Side-chain changes in an antibody Fv against a HicB family antitoxin

The starting design was an antibody Fv that sat against a type II toxin-antitoxin system HicB family antitoxin from Ligilactobacillus, mainly through CDR-H3, with CDR-L1 alongside. Every structure and every effect on binding described here was computed from predictions of the complex, and none was measured.

The target sequence, which may be one domain of the protein: MRKMTYLAVLNNSSNPDDVYTVTFPDVPGTVSEGKGIDQALKNGAEALGLMLYDMDDLPEASDIDEVREKNREAVVRLVAVDLEETCKAVREIG

The starting Fv: VH: EVQLVESGGGLVQPGGSLRLSCAASGFTFSDMWMNWVRQAPGKGLEWVGEIRNKWNSYTTHYAESVKGRFTISRDDSKNSLYLQMNSLKTEDTAVYYCARQRAVEYLGTFFSMGFDPWGQGTTVTVSS VL: DIVMTQTPLSLSVTPGQPASISCKSSQSLKNRYSKTLLNWVLQKPGQSPQRLIYELSRRSSGVPDRFSGSGSGTDFTLKISRVEAEDVGVYYCMQTLELPTFGQGTKLEIK

Structure prediction before any mutation:
Amino acid sequence: MRKMTYLAVLNNSSNPDDVYTVTFPDVPGTVSEGKGIDQALKNGAEALGLMLYDMDDLPEASDIDEVREKNREAVVRLVAVDLEETCKAVREIG
Amino acid sequence: EVQLVESGGGLVQPGGSLRLSCAASGFTFSDMWMNWVRQAPGKGLEWVGEIRNKWNSYTTHYAESVKGRFTISRDDSKNSLYLQMNSLKTEDTAVYYCARQRAVEYLGTFFSMGFDPWGQGTTVTVSS
Amino acid sequence: DIVMTQTPLSLSVTPGQPASISCKSSQSLKNRYSKTLLNWVLQKPGQSPQRLIYELSRRSSGVPDRFSGSGSGTDFTLKISRVEAEDVGVYYCMQTLELPTFGQGTKLEIK
């Protein structure tokens, strides 16, 4: 069972109305977006699970205060994923 | 080990035909989307076409440069992919590679993961 | 068709030094989850192509962490932090958002 929590950074400054781009400082390359913070976090959790589900060595999570200090103009949230559930839902083609 | 091996290349005159084969091992071939990619001498890579798996109705797609002349097929019972090349032209001269499409389907969304592995290639020469 | 344009087409690097290869697409490579379907393929001398990086920045199994992919919009970069002798070959970017298309290739050589 692999339940993990990582910090998401949500940014709206370069997006159309109410659309947030979601990135994960500890999981580079994981990007998502959504309309409104709630949908952006949901899409972010899906993207995070897809990035991590097949990794043996998971990235170390950063301290929330450090991430907030580096991203003062953005929304910072904790995002949890259940990698066991992600693995069950994923269908590999190849 | 996961392996793809192409065969059937050779010398053929313009207007002729050739059939290439790709033998797969080490994975569940019937679940995979498969591709042909070619490389003319001294040139870069050019995608030729794809064939999808059985639950995608074995749908095929082709590059415009070969559409109507090339046909991709597969035999899942033999773990084999085929390329039938008709009406060959000198510009079809190339090394032909087969490649396995890597991808993930999740919550109704398809995520391409590129091509892995590639075969070793088979050489087709179209010359008078 | 999505056109992929690579620069430079040829690169000579002293061992241990960094290298950077640019790839530009004629349109966005993002899918509906904002995943960027840009791949890097390496063809070593006398060998068949091999997957290096997929989904913009994800390294294929066995690829050293000195290789990194990045980009935004239509501009993409492959970086090698410290070039080694085994890195010689031709590097291709490839999009898989639609029917696949390749860049022209960048030949990496050791000085």

H: and L: mark the binder's heavy and light chains, and residues without a prefix belong to the target. Numbering runs sequentially along each chain and follows no antibody scheme.

CDR-H3 lay along a strand near the target's C-terminus, with backbone hydrogen bonds from H:Ala103 to Ile93 and from H:Glu105 to Arg91. Around that pairing, H:Val104 rested on Val90, H:Trp55 on Arg91, H:Phe110 on Ile93, and H:Met32 and H:Arg102 on Gly94. H:Tyr106 spanned Ala89, Val90 and the helix residue Leu50, which H:Phe111 also touched. On the same helix, Glu46 met H:Leu107 and hydrogen-bonded to L:Tyr33. L:Ser34 lay against Val31, and L:Arg58 formed a salt bridge with Asp54.

The first variant, H:Glu105→Leu, made no real difference to predicted binding. The glutamate had held Arg91 through its backbone, which leucine could in principle do too. The leucine could not be placed reliably, however, so the structure offered no explanation. The starting design remained the current lead.

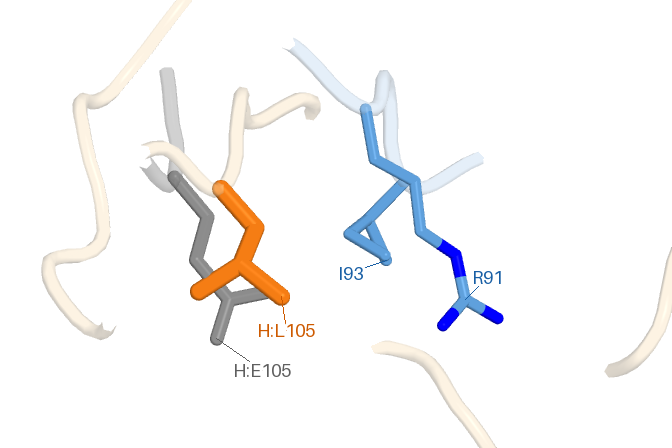
H:Glu105→Leu near Arg91 and Ile93, with the old side chain in gray, the new one in orange and target residues in blue. The close-ups each come from a single predicted structure, whose polar contacts are dashed; the text counts only contacts that most of the models share.

L:Lys35→Tyr, in CDR-L1, came out level in the prediction. The lysine had no consistent partner on the target, while the tyrosine reached Leu50. An aromatic ring against a leucine is reasonable chemistry, but the added contact brought no advantage and the change was not kept.

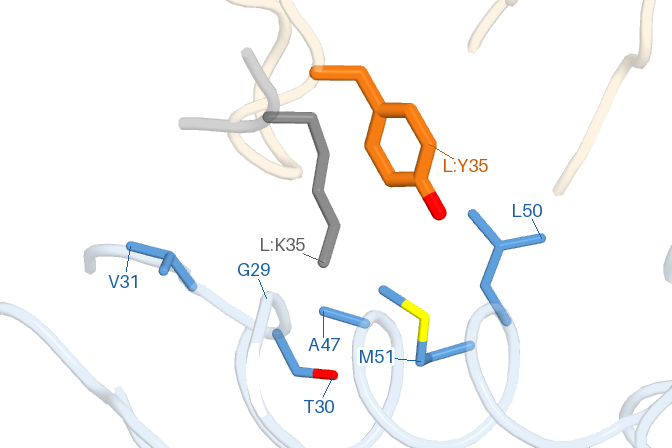
L:Lys35→Tyr with target residues Gly29 to Val31, Ala47, Leu50 and Met51.

H:Leu107→Gly gave neither a predicted gain nor a loss. Removing this CDR-H3 side chain ended its contact with Glu46, and the hydrogen bond from L:Tyr33 to that residue disappeared as well. Neither interaction seemed to contribute much in this setting. Leucine stayed.

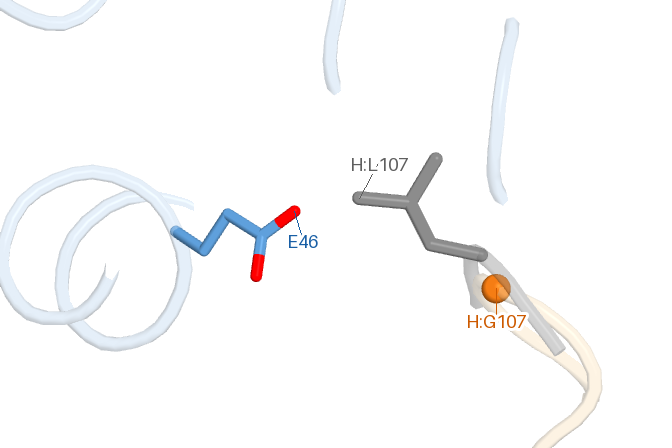
H:Leu107→Gly beside target Glu46.

With H:Ala103→Ile, the Fv was a poorer predicted binder. Alanine had paired its backbone with that of Ile93, whereas the isoleucine's position was uncertain. A bulky, β-branched residue may be hard to fit where the main chains come so close, though that remained an inference. The change was dropped.

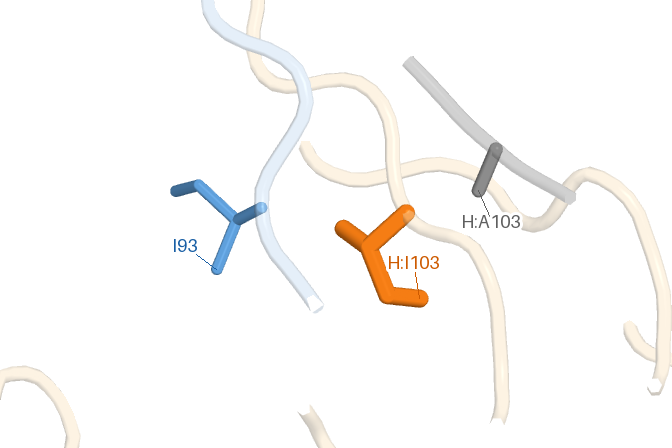
H:Ala103→Ile beside target Ile93.

H:Val104→Ile was predicted to stabilize the complex and became the current lead. Both side chains lay against Val90, and with isoleucine present, neighboring H:Ala103 also settled against Ile93. Isoleucine keeps valine's β-branching, which suits an extended backbone, and adds a carbon. It plausibly filled the hydrophobic space beside Val90 better and seated the loop more closely on the strand.

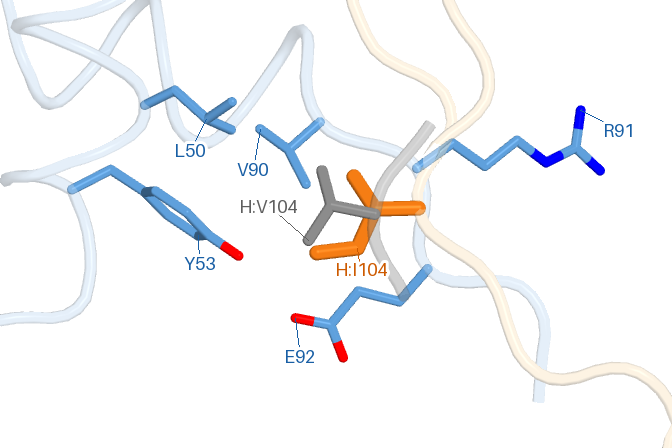
H:Val104→Ile among target Leu50, Tyr53, Val90, Arg91 and Glu92.

H:Tyr106→Glu produced a large predicted loss and was discarded. In the current lead, the tyrosine nestled among Leu50, Thr86, Ala89 and Val90 and hydrogen-bonded to the backbone of Glu46. The glutamate had no dependable placement. The likely cost was trading a broad ring for a negative charge on a mostly nonpolar patch, close to the target's own acidic Glu46.

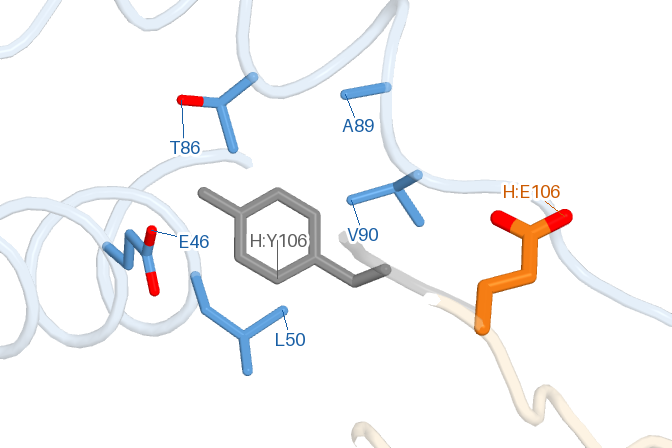
H:Tyr106→Glu, with the variant laid onto the earlier design's pose, among target Glu46, Leu50, Thr86, Ala89 and Val90.

H:Glu105→Ile left predicted binding about where it was. The backbone hydrogen bond to Arg91 survived, and the isoleucine picked up contact with Ile93 while H:Ala103 lost its packing there. As with leucine earlier, a hydrophobic replacement was tolerated, suggesting that this position worked chiefly through its main chain. Glutamate was retained.

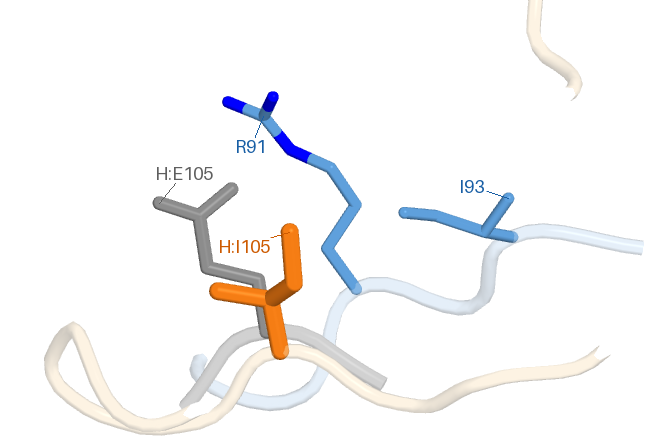
H:Glu105→Ile next to target Arg91 and Ile93.

H:Met113→Arg, further along CDR-H3, came out ahead in the prediction and was carried forward. Methionine had made no lasting contact, but arginine hydrogen-bonded to Tyr53 and formed a salt bridge with Asp54, a natural match for a long, positive side chain. The surroundings shifted too. H:Ile104 reached Glu92 and H:Glu105 gained a salt bridge with Arg91, while H:Trp55 left Arg91, H:Ala103 lost its packing against Ile93, and L:Tyr33 lost its hydrogen bond to Glu46. With so much moving, the gain could have come from replacing methionine and reseating the loop as much as from arginine's own bonds.

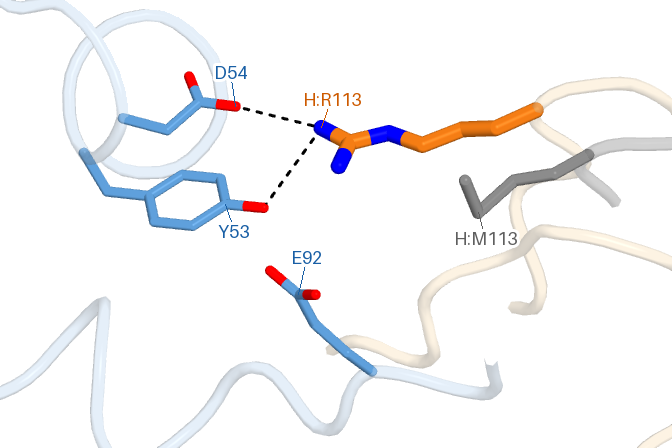
H:Met113→Arg with target Tyr53, Asp54 and Glu92.

The prediction was indifferent to L:Lys30→Val. Neither residue at this CDR-L1 position engaged the target consistently, so there was apparently little to win or lose, and the current lead kept its lysine.

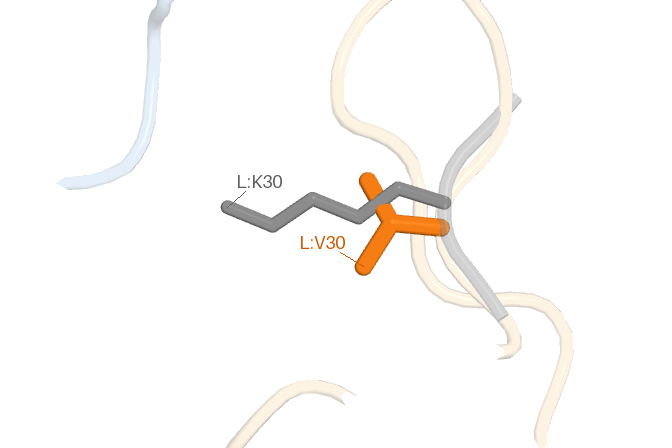
L:Lys30→Val, with no target residue close enough to be drawn.

H:Phe111→Ile made a better predicted binder, which took over as the current lead. The phenylalanine had leaned on Leu50, and the smaller isoleucine only grazed it. The new contacts appeared in the light chain, where L:Lys30 and L:Ser34 each hydrogen-bonded to the backbone of Gly29. One reading is that trimming a bulky CDR-H3 ring let CDR-L1 sit closer to the target's loop, which outweighed the reduced local packing.

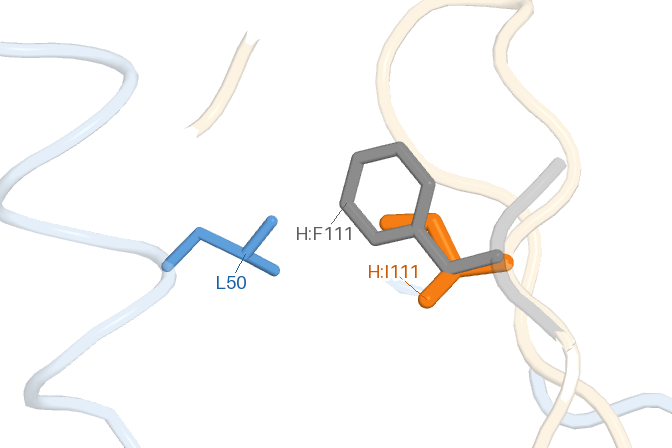
H:Phe111→Ile beside target Leu50.

L:Lys30→Arg tied with the current lead in the prediction and was not adopted. Arginine preserved the charge but gave up the hydrogen bond to Gly29, merely brushing that residue and Val31. The lysine's new bond therefore looked dispensable.

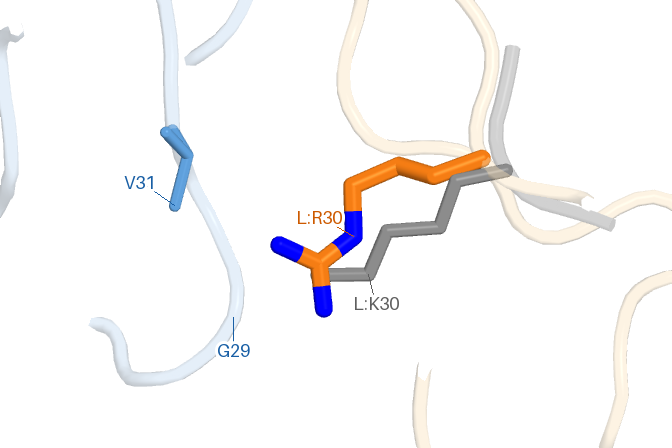
L:Lys30→Arg near target Gly29 and Val31.

L:Ser34→Phe was predicted to destabilize the complex severely. Serine had tucked against Thr30 and hydrogen-bonded to the backbone at Gly29 and Val31. Phenylalanine lay against Ser32, Glu33 and Asn43 instead, and L:Lys30 also lost its bond to Gly29. The ring has no hydroxyl and was probably too large for the serine's niche, disrupting the close fit between the loops. Serine was kept.

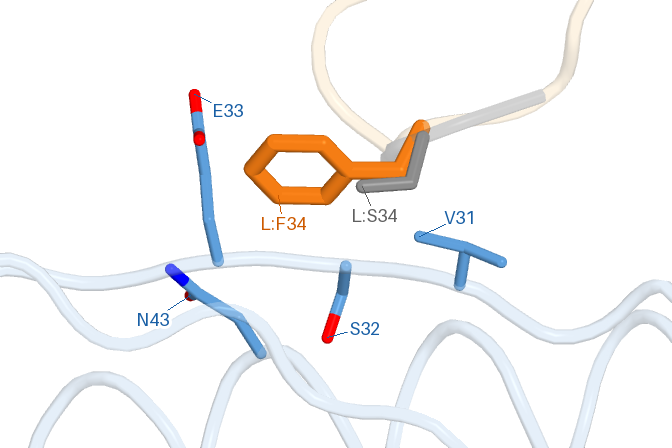
L:Ser34→Phe, with the old binder laid onto the new pose, near target Val31, Ser32, Glu33 and Asn43.

In CDR-L2, L:Arg58→Asn had no appreciable predicted effect. The shorter, neutral asparagine lost the salt bridge with Asp54 and found no replacement. That bridge may have mattered little because H:Arg113 also paired with Asp54. The current lead stood.

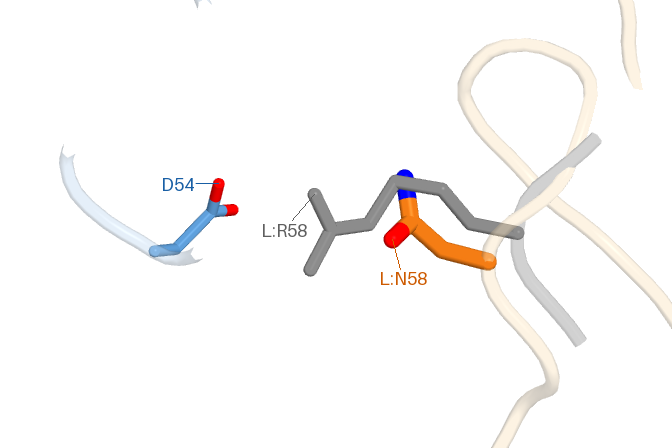
L:Arg58→Asn beside target Asp54.

L:Lys30→Val was tried again on the updated lead, and predicted binding held steady. This time the lysine had a hydrogen bond to Gly29 to lose, and valine made no stable contact in its place. Together with the arginine variant, this suggested that the bond was not the main source of the gain from H:Phe111→Ile. Lysine again stayed.

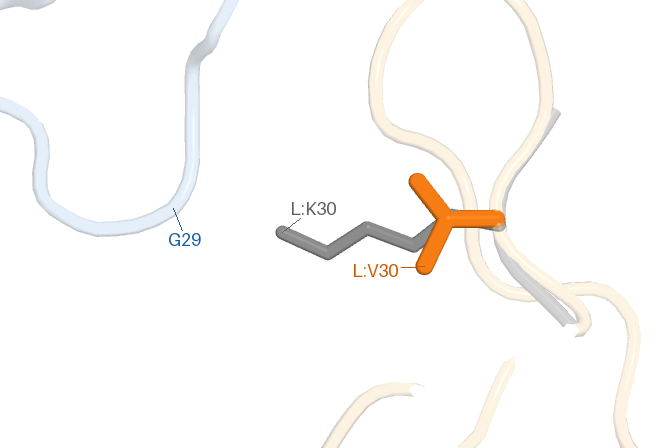
L:Lys30→Val near target Gly29.

L:Tyr33→Leu came out far behind in the prediction and was set aside. Tyrosine had covered Glu46, Ala47 and Leu50 along the helix, whereas leucine reached only Leu50. H:Tyr106 also lost its hydrogen bond to the Glu46 backbone, and L:Lys30 and L:Ser34 lost theirs to Gly29. The flat ring seemed both to cover the helix and to brace nearby parts of each binder chain, a job that hydrophobicity alone did not do.

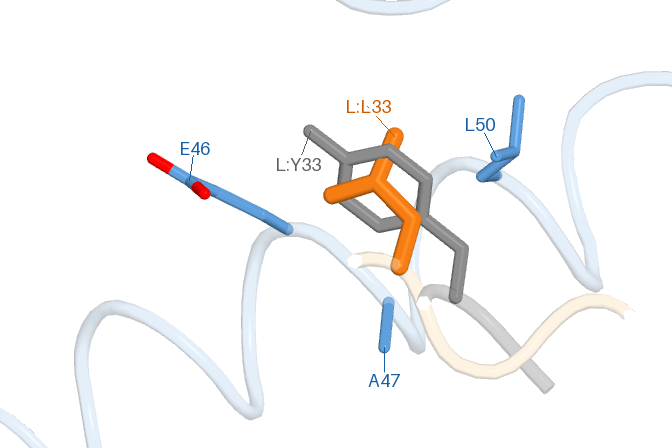
L:Tyr33→Leu against target Glu46, Ala47 and Leu50.

H:Arg113→Leu was roughly neutral for predicted binding. The interactions with Tyr53 and Asp54 vanished and leucine made only glancing contact with Glu92, but H:Arg102 gained a salt bridge to Glu92. That bridge may have compensated, or the bonds made by H:Arg113 may never have been the main benefit. Either way, a positive charge was not required here, although the current lead kept it.

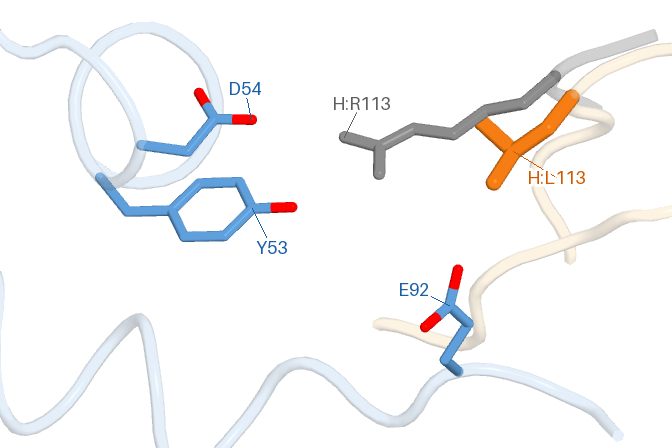
H:Arg113→Leu with target Tyr53, Asp54 and Glu92.

L:Ser34→Gly brought a predicted loss and was not carried forward. Glycine made a backbone hydrogen bond with Val31 but lacked serine's bond to Gly29 and its contact with Thr30. The penalty was milder than with phenylalanine, consistent with a site that needed a small residue but also benefited from a hydroxyl.

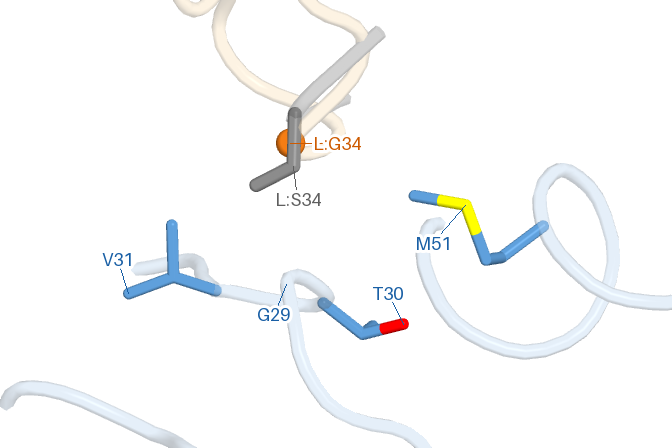
L:Ser34→Gly with target Gly29, Thr30, Val31 and Met51.

The best design in the series was H:Val104→Ile/H:Phe111→Ile/H:Met113→Arg. It was a far better predicted binder than the start, and its interface was modelled with confidence.

Its sequence: VH: EVQLVESGGGLVQPGGSLRLSCAASGFTFSDMWMNWVRQAPGKGLEWVGEIRNKWNSYTTHYAESVKGRFTISRDDSKNSLYLQMNSLKTEDTAVYYCARQRAIEYLGTFISRGFDPWGQGTTVTVSS VL: DIVMTQTPLSLSVTPGQPASISCKSSQSLKNRYSKTLLNWVLQKPGQSPQRLIYELSRRSSGVPDRFSGSGSGTDFTLKISRVEAEDVGVYYCMQTLELPTFGQGTKLEIK

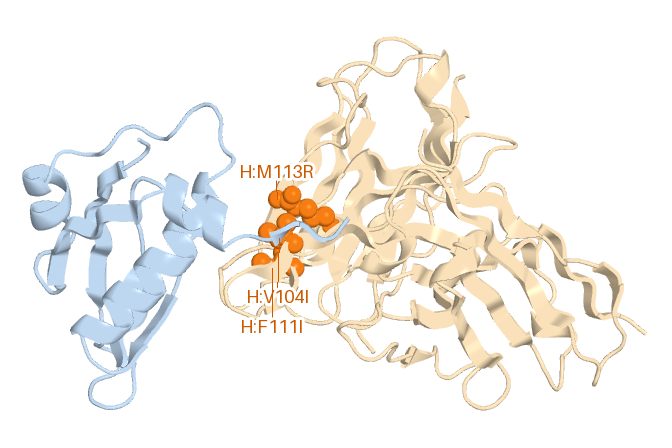
The whole final complex, with the target in pale blue, the binder in pale orange and the side chains that differ from the start as orange spheres.

For this target, the predictions favored a CDR-H3 that paired its backbone with Arg91 and Ile93. Along that stretch, small H:Ala103 did better than isoleucine, H:Ile104 did better than valine against Val90, and H:Glu105 tolerated hydrophobic replacements. They strongly favored the rings of H:Tyr106 and L:Tyr33 on the helix around Glu46 and Leu50, together with small, polar L:Ser34 against the loop from Gly29 to Val31. Isoleucine was preferred to the bulkier phenylalanine at H:111. At H:113, arginine was preferred to methionine, with leucine about as good as arginine in the later background.

The changes to avoid, by these predictions, were swapping either tyrosine for the charged or aliphatic residue tried, adding bulk at H:103 or L:34, and stripping L:34 of its side chain. The contacts of L:Lys30, L:Arg58 and H:Leu107 could each be given up at little predicted cost, so keeping both loops closely seated appeared to matter more than collecting extra contacts around them.